# A helical minibinder against a Photobacterium transposase domain protein

The starting design is a 65-residue minibinder that lays two helices across a largely helical surface of its target, a transposase DDE domain-containing protein from Photobacterium.

Target sequence: MKQAASCYQAFFSAEDRFLNPHIVPGFEPDVIVDFIQSGLTLAGCYQSGTQMPNPLLQELFLRRVFFNLLQAINHRGHSRIFRRVCWDYLHCPLLALKKFYGNSEDGRRRFQRLQREIRQVQHSSGF

Starting binder: DRDRDRRREKMRKLFEKLQGAFRKIPRFMDSLSNSGSNSDSEEELEKFLRKILELDEEWRRLMRR

Backbone model:
Amino acid sequence: MKQAASCYQAFFSAEDRFLNPHIVPGFEPDVIVDFIQSGLTLAGCYQSGTQMPNPLLQELFLRRVFFNLLQAINHRGHSRIFRRVCWDYLHCPLLALKKFYGNSEDGRRRFQRLQREIRQVQHSSGF
Amino acid sequence: DRDRDRRREKMRKLFEKLQGAFRKIPRFMDSLSNSGSNSDSEEELEKFLRKILELDEEWRRLMRR
């Protein structure tokens, strides 16, 4: 509970900076890495084997990180540098989601949907 | 054109709804802790989280177009 509360504060602060349209030039990797790291840390609070496992919450925050990166990559309002760094770090939440979905038939199906989303964004964005 | 602008506005509104819903999760978790753990409280949490998932899926559908 108290540990999760600080993780939420860190994540939402990092998300606010990530979503800010006026990111200071040169700070793109810092903003993006902080968003990813805080989100993965928050999702980890709900991982199996912890004090408060909750697979739905874990999935929701992992997906939140992943899809916010995808949206930013595909958003023309972002600088090319910001979009490129998001693309370069996309594997972080992707690998976490692969581990989360596992090898069940349903899990593989859900992961394949993510891979389709990446291909669509790659095609439309040119990365 | 108007269809593209309308779609962008729908996407923006849905993104804001998602952001707001995610921001409510810690308040929801605190409320459940104060009221004690029971099946009704867990059911309310699950319903809320599944609502977030539905909004997320709707946003994904709009993104694909």
């Amino acid at each position: 509970m108290k540990q999760a509360a600080s993780c939420y504060q860190a994540f939402f602060s990092a998300e606010d900076r990530f979503l800010n349209p006026h990111i200071v030039p040169g700070f793109e990797p810092d903003v993006i890495v902080d968003f990813i790291q805080s989100g993965l840390t928050l999702a980890g609070c709900y991982q199996s084997g912890t004090q408060m496992p909750n697979p739905l919450l874990q999935e929701l925050f992992l997906r939140r990180v992943f899809f916010n990166l995808l949206q930013a990559i595909n958003h023309r309002g972002h600088s090319r540098i910001f979009r490129r760094v998001c693309w370069d770090y996309l594997h972080c939440p992707l690998l976490a989601l692969k581990k989360f979905y596992g090898n069940s038939e349903d899990g593989r199906r859900r992961f394949q949907r993510l891979q389709r989303e990446i291909r669509q964004v790659q095609h439309s964005s040119g990365f | 054109d108007r269809d593209r602008d309308r779609r962008r506005e729908k996407m923006r509104k849905l993104f804001e709804k998602l952001q707001g819903a995610f921001r409510k999760i810690p308040r929801f978790m605190d409320s459940l802790s104060n009221s004690g753990s029971n099946s009704d409280s867990e059911e309310e949490l699950e319903k809320f989280l599944r609502k977030i998932l539905e909004l997320d899926e709707e946003w994904r559908r709009l993104m694909r177009r």

On the binder's first helix, F22, I25, P26 and M29 cover a hydrophobic patch formed by target Y8, F12, L57, L60 and F61, while binder R23 reaches target E15 and D16. The second helix runs from target L56, past R63 and F67, to E117.

All structures here are models, and the changes in binding are estimated from them without any experimental test. Each step makes mutations in the parent sequence, meaning the best binder so far, and is judged against it.

## The first helix and its polar contacts

Step 1 combines F15Y and R23A. Binder F15 rests on target L19, and binder R23 lies against target F12 while forming salt bridges with E15 and D16. Predicted affinity decreases sharply, and the variant cannot be placed reliably on the target. Alanine can replace neither the charge nor the reach of arginine, a plausible cause, although F15Y may contribute.

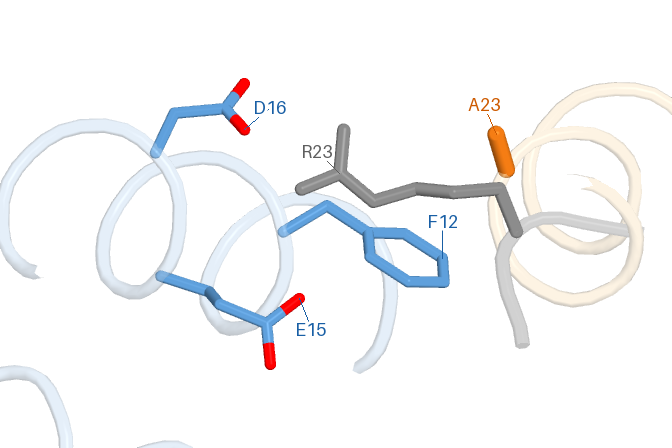
R23A beside target F12, E15 and D16, with the old side chain gray, the new one orange and target residues blue, as in all close-ups. Throughout, dashed lines are the polar contacts of just the one model drawn; a bond that most other predictions lack is treated as absent in the text.

Step 2 makes F22Y and R60S. Binder F22 sits among target L60, F61 and R64, and binder R60 leans on target F67. The pair is predicted to strengthen binding, and both enter the parent sequence. The tyrosine keeps the ring's packing and adds a hydrogen bond to the backbone of target L60. The serine still touches target F67, and binder M63 shifts from target Q71 to L70. The new hydrogen bond is an attractive explanation, but neither mutation is tested alone.

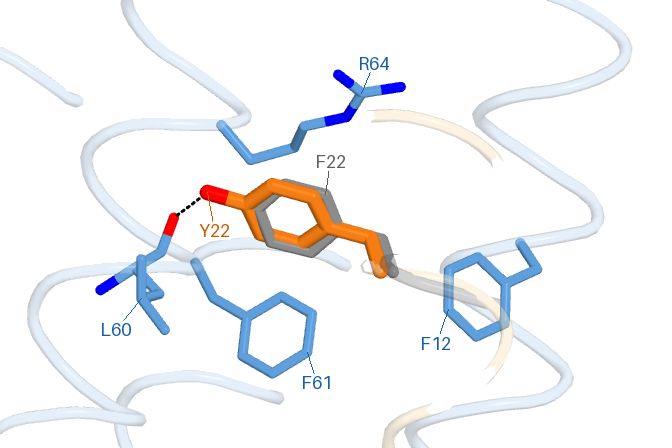
F22Y among target F12, L60, F61 and R64.

## The leucine patch and the acidic pair

Step 3 introduces L49W and L53W on the second helix. Binder L49 nestles against target L56, L57 and L60, and binder L53 against target E59, L60 and R63. The variant is predicted to bind far worse, and no dependable bound arrangement emerges. Two indole rings are probably too bulky for a place where the helices already meet closely.

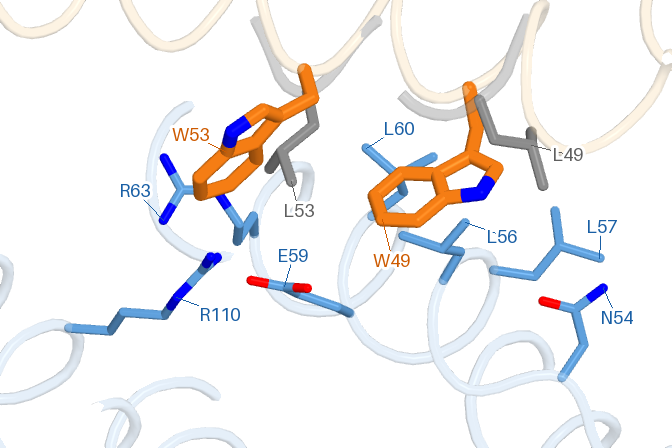
L49W and L53W, superimposed on the parent's pose, near target L56, L57, E59, L60 and R63.

Step 4 pairs R23E with L49Y, changing the binder arginine that bridges to target E15 and D16 and the binder leucine on target L56, L57 and L60. These mutations are predicted to destabilize the complex severely, leaving the binder's position uncertain. Glutamate would face acidic neighbors, and tyrosine would push a large, polar-tipped ring among leucines. Either could be responsible.

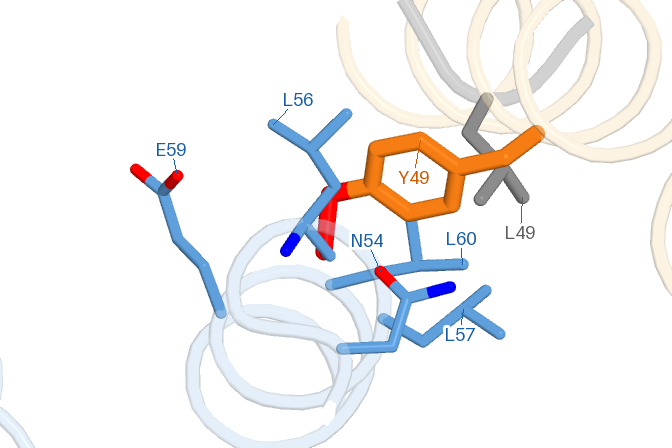
L49Y with target N54, L56, L57, E59 and L60.

In step 5 the mutations are R23S and E46N. Binder R23 spans target F12, E15 and D16, whereas binder E46 only grazes target L56. There is a large decrease in predicted affinity. The asparagine settles onto target L56, and binder R64 gains a backbone hydrogen bond with target Q120, but the serine hardly reaches target F12 and makes no salt bridges. Losing that charge pairing probably outweighs the additions.

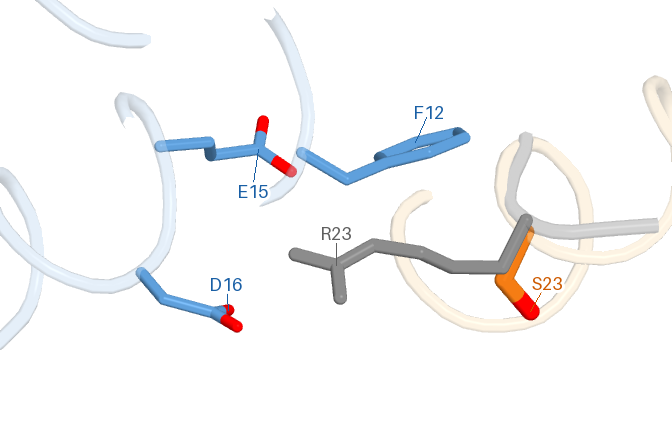
R23S opposite target F12, E15 and D16.

## Along the second helix

Step 6 tries L53I and R64K. Binder L53 contacts target E59, L60 and R63, and binder R64 forms a salt bridge with target E117 near the like-charged R116. Together they are predicted to weaken binding greatly. The isoleucine meets target L56 and L60, while the lysine merely brushes target E117 and Q120. Binder R50 and S60 also lose their packing, though binder M29 picks up target M52. Isoleucine's branch near the backbone may fit this helix poorly, and the lost salt bridge may add to the cost.

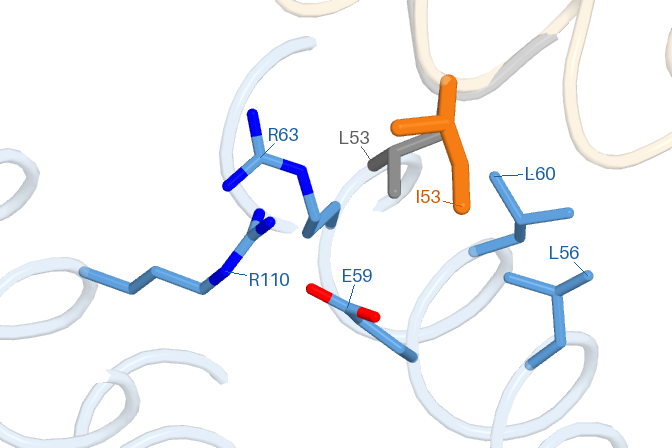
L53I with target L56, E59, L60, R63 and R110.

Step 7 combines L53I with R23Q, at the binder arginine that engages target F12, E15 and D16. Predicted affinity again decreases steeply. Glutamine preserves the packing against target F12 without the salt bridges, and isoleucine touches only target L60. This suggests that length without charge is insufficient at binder position 23, although L53I, shared with the previous step, could also explain the loss.

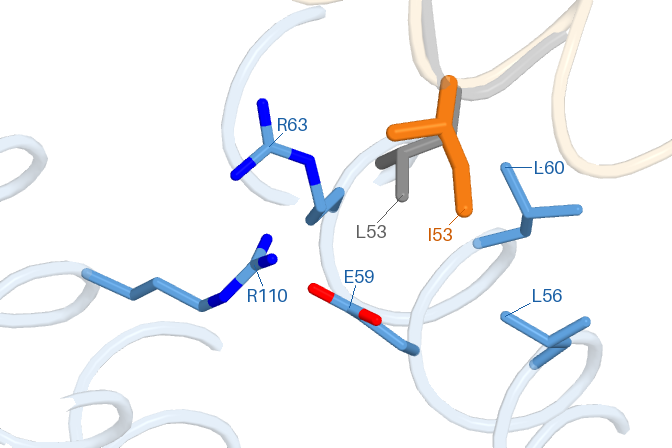
L53I in the step 7 variant, near target L56, E59, L60 and R63.

Step 8 makes D56L and R64Y, replacing the binder's salt-bridge partners for target R63 and E117, respectively. This design is predicted to bind worse. The leucine lies against target R63 and F67, and the tyrosine hydrogen-bonds to the side chain and backbone of target E117 while contacting Q120 and V121. These contacts apparently do not repay the lost charge pairs, and binder R61 now sits near the like-charged target R113.

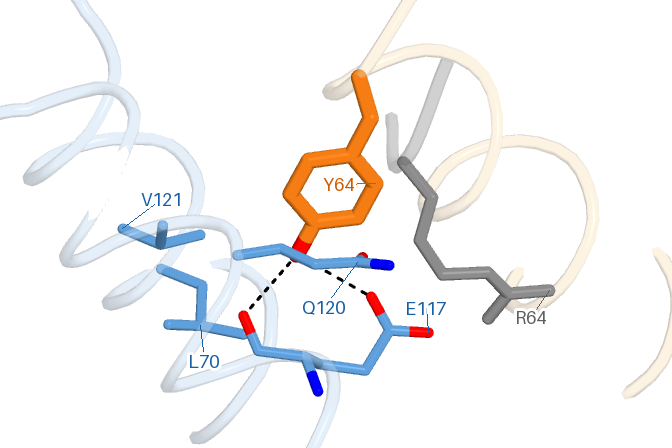
R64Y beside target L70, E117, Q120 and V121.

Step 9 applies Y22F and L49A. Binder Y22 hydrogen-bonds to the backbone of target L60, and binder L49 covers target L56, L57 and L60. The combination is predicted to destabilize the complex strongly. Phenylalanine retains the ring contacts but loses the hydrogen bond, and alanine reaches only target L56. Binder R50 and L53 lose contacts too, so the small side chain may loosen this whole stretch of helix.

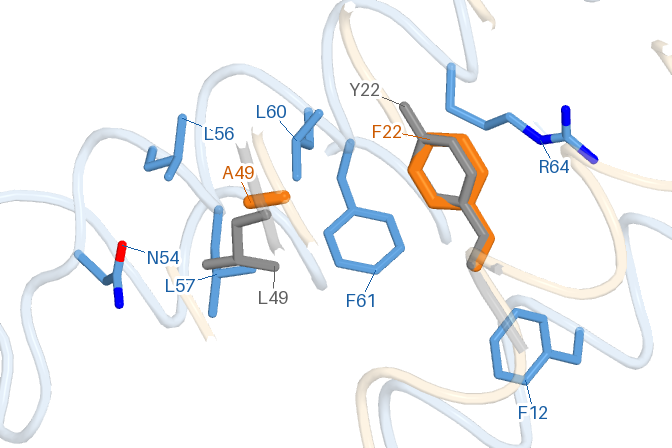
Y22F and L49A around target L56, L57, L60, F61 and R64.

Step 10 brings L49M, on that same leucine patch, and D56N, at the binder aspartate paired with target R63. Predicted affinity decreases. Methionine still reaches target L56, L57 and L60, but asparagine only skims target L60 and R63, and binder E57 takes over the salt bridge. With the patch still covered, neutralizing the aspartate seems the likelier cause.

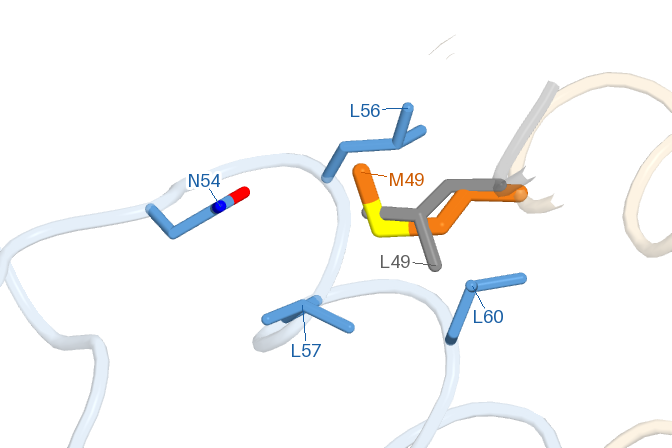
L49M against target N54, L56, L57 and L60.

## Around target F67 and the rim of the site

Step 11 tests R7H and M63F. Binder R7 has no lasting contact with the target, while binder M63 lies on target F67 and L70. The variant is predicted to bind better and becomes the parent sequence. The histidine likewise makes no steady contact, and the phenylalanine sits against target L70 and V121. A rigid aromatic ring plausibly fills this hydrophobic corner more fully than methionine, though an indirect effect of R7H cannot be excluded.

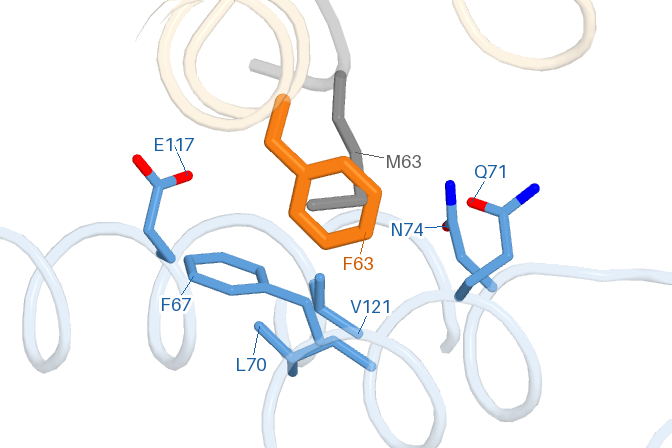
M63F among target F67, L70, Q71, N74, E117 and V121.

Step 12 makes Q19Y and W59L. Binder Q19 has only glancing contact with target E15, L19 and R64, and binder W59 rests on target F67 and Q71. Predicted affinity increases, and both mutations are carried forward. The tyrosine hydrogen-bonds to target D16 and lies against L19, while the leucine keeps the contact with target F67. Binder R23 also gains a hydrogen bond to the backbone of target F12, and binder D56 now touches target F67. Tyrosine seems well matched to a spot where an acid adjoins a leucine, though W59L may share the credit.

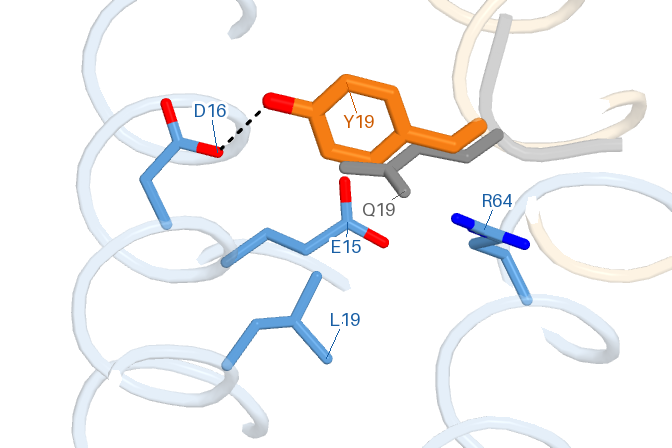
Q19Y near target E15, D16, L19 and R64.

Step 13 introduces S33I and R50L. Binder S33 just reaches target M1, and binder R50 lies across target L56. Predicted affinity is essentially unchanged, so the parent sequence stays. The isoleucine now packs against target M1, and the leucine maintains the contact with target L56. A terminal loop residue is probably too mobile and exposed for extra packing to be worth much.

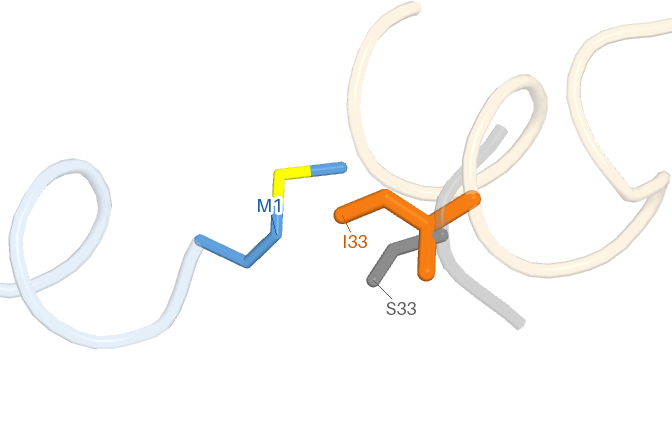
S33I next to target M1.

## The face of the second helix

Step 14 combines L53M and D56N. In the current parent sequence, binder L53 touches target L60, and binder D56 sits against target R63 and F67, forming a salt bridge with the arginine. The pair is predicted to weaken binding. Methionine extends to target E59, but asparagine makes only marginal contact. Binder E57 swings from target R110 to R63, and binder S60 leaves target F67 as binder F15 meets it. The resemblance to step 10 points toward the lost negative charge.

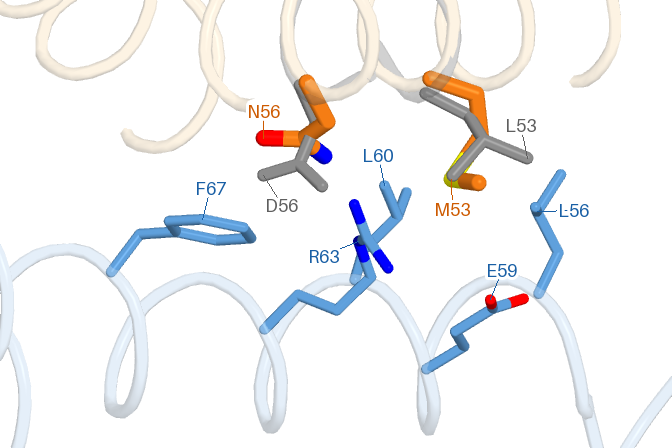
L53M and D56N facing target L56, E59, L60, R63 and F67.

In step 15, R2E alters a binder residue with no persistent target contact, and L49G alters the binder leucine on target L56, L57 and L60. The result is predicted to bind much worse, and its placement on the target is unresolved. L49G is the natural suspect, since glycine both removes the hydrophobic side chain and makes a helix less stable.

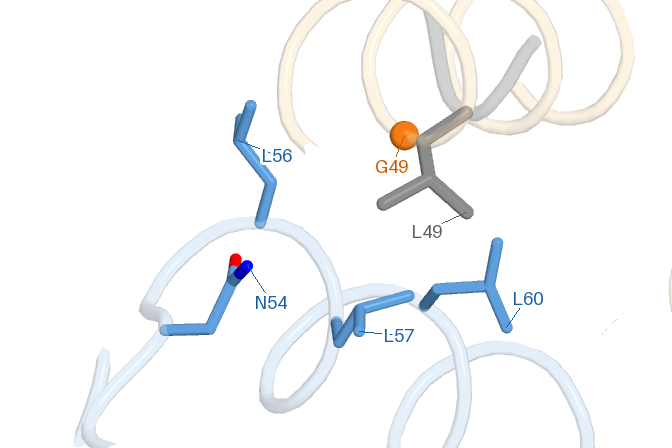
L49G with target N54, L56, L57 and L60.

Step 16 tries E46M and R65Q. Binder E46 is at the very edge of contact with target L56, and the binder's terminal R65 has no regular partner. Predicted binding stays about level, and neither mutation is kept. Methionine settles on target L56 as binder R50 comes off it, and the glutamine remains free. One peripheral contact seems simply to replace another.

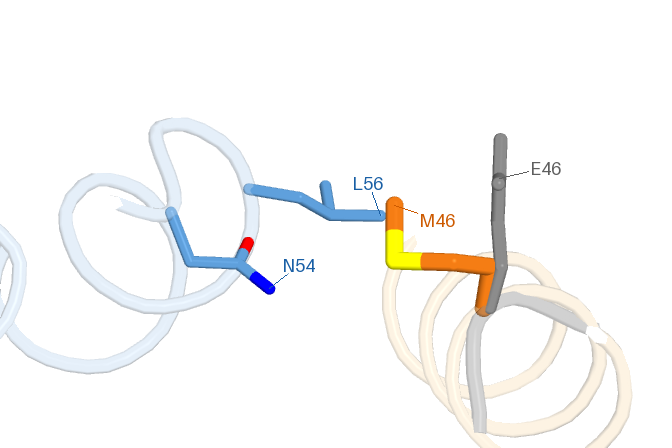
E46M beside target N54 and L56.

Step 17 pairs S33Q with D56S. Binder S33 lightly touches target M1, while binder D56 engages target R63 and F67. Predicted affinity decreases greatly, and the modeled complex is too uncertain to read contacts from. Serine lacks aspartate's charge and is shorter than the other replacements tried there, which may explain the larger loss, although S33Q could play a part.

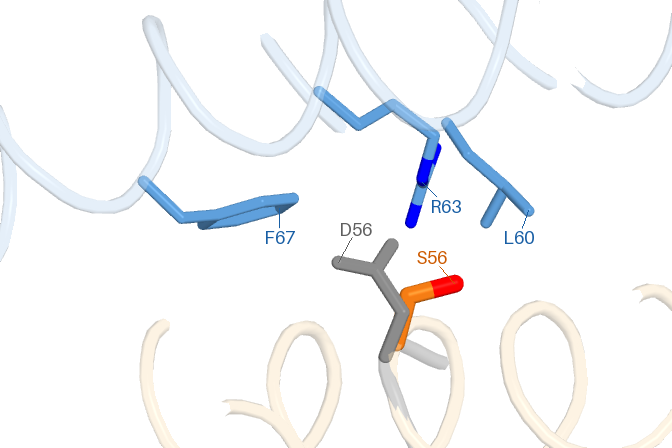
D56S, overlaid on the parent's pose, with target L60, R63 and F67.

Step 18 makes the adjacent mutations L49E and R50P. Both original binder residues contact target L56, and the leucine also meets target L57 and L60. The change is predicted to destabilize the complex drastically, with no convincing docked arrangement. Burying a carboxylate among leucines is costly, and proline interrupts a helix's backbone hydrogen bonds, so both probably do harm.

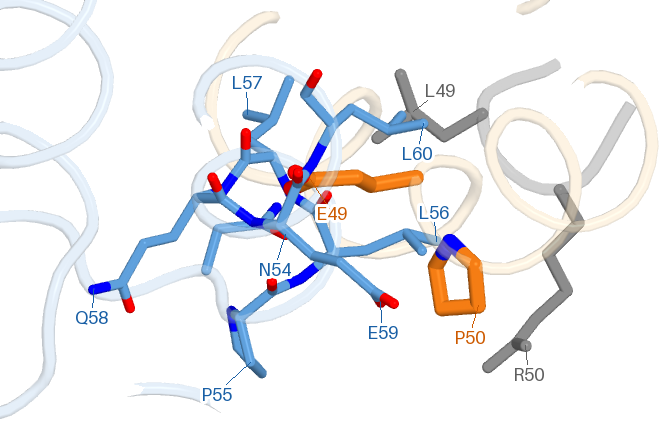
L49E and R50P, placed on the parent's pose, along target N54 through L60.

Step 19 combines L53M and R64A. Binder L53 rests on target L60, and binder R64 pairs with target E117 while pressing against the positively charged R113 and R116. The variant is predicted to bind about as well as the parent sequence, which is retained. Methionine contacts target E59, L60 and R63, and alanine scarcely reaches target E117. The arginine's salt bridge may be largely offset by repulsion, or the methionine's packing may compensate for its loss.

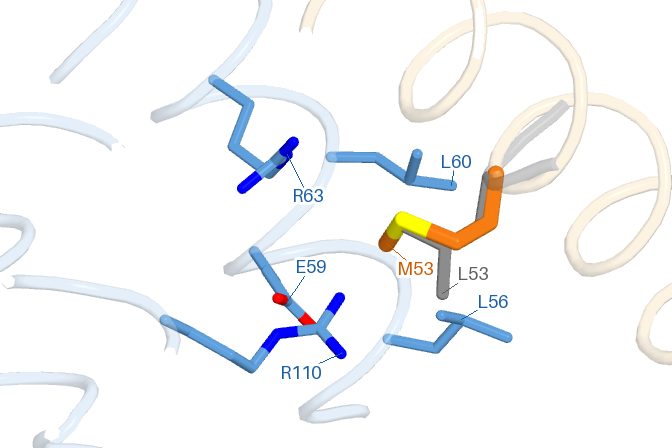
L53M near target L56, E59, L60, R63 and R110.

## The whole interface

The best design is the one from step 12, carrying R7H, Q19Y, F22Y, W59L, R60S and M63F. It is predicted to bind far better than the starting design, and its interface is modeled with confidence.

Final binder: DRDRDRHREKMRKLFEKLYGAYRKIPRFMDSLSNSGSNSDSEEELEKFLRKILELDEELSRLFRR

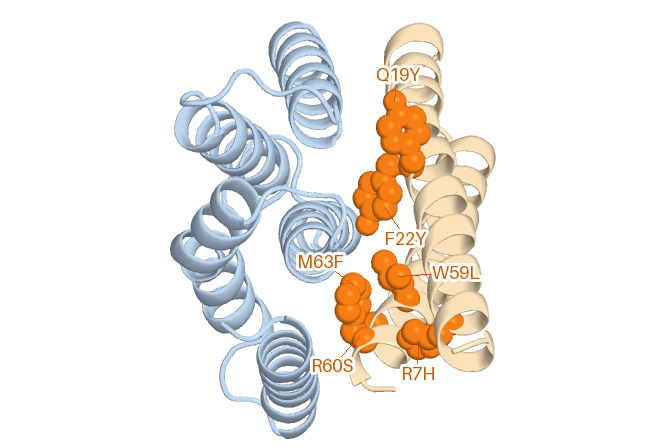
The final complex, with the target pale blue, the binder pale orange and side chains that differ from the start as orange spheres.

The predictions favor a closely fitted hydrophobic center flanked by matched charges. Binder position 49 prefers leucine against target L56, L57 and L60. Variants with methionine lose least there, while those with aromatic, tiny or acidic residues lose heavily. Binder position 53 suits leucine and appears to tolerate methionine, whereas isoleucine and tryptophan occur only in much poorer variants. Binder I25, P26, M29 and I52 complete the modeled core but are never varied.

The charges to preserve are binder R23, facing target E15 and D16, and binder D56, facing target R63. Every variant replacing either has lower predicted affinity. Binder R64, which lies amid mixed charges, looks more negotiable.

Each predicted gain includes an aromatic side chain: tyrosine at binder position 22 bonding to the backbone of target L60, tyrosine at binder position 19 spanning target D16 and L19, and phenylalanine at binder position 63 against target L70 and V121. Because mutations always come in pairs, these assignments remain inferences. Extra hydrophobic residues at binder positions 33, 46 and 50 bring no evident benefit. Overall, the models favor adding rings where they can pack or hydrogen-bond, while avoiding changes that crowd or empty the leucine patch, break the second helix, or remove the charges at binder positions 23 and 56.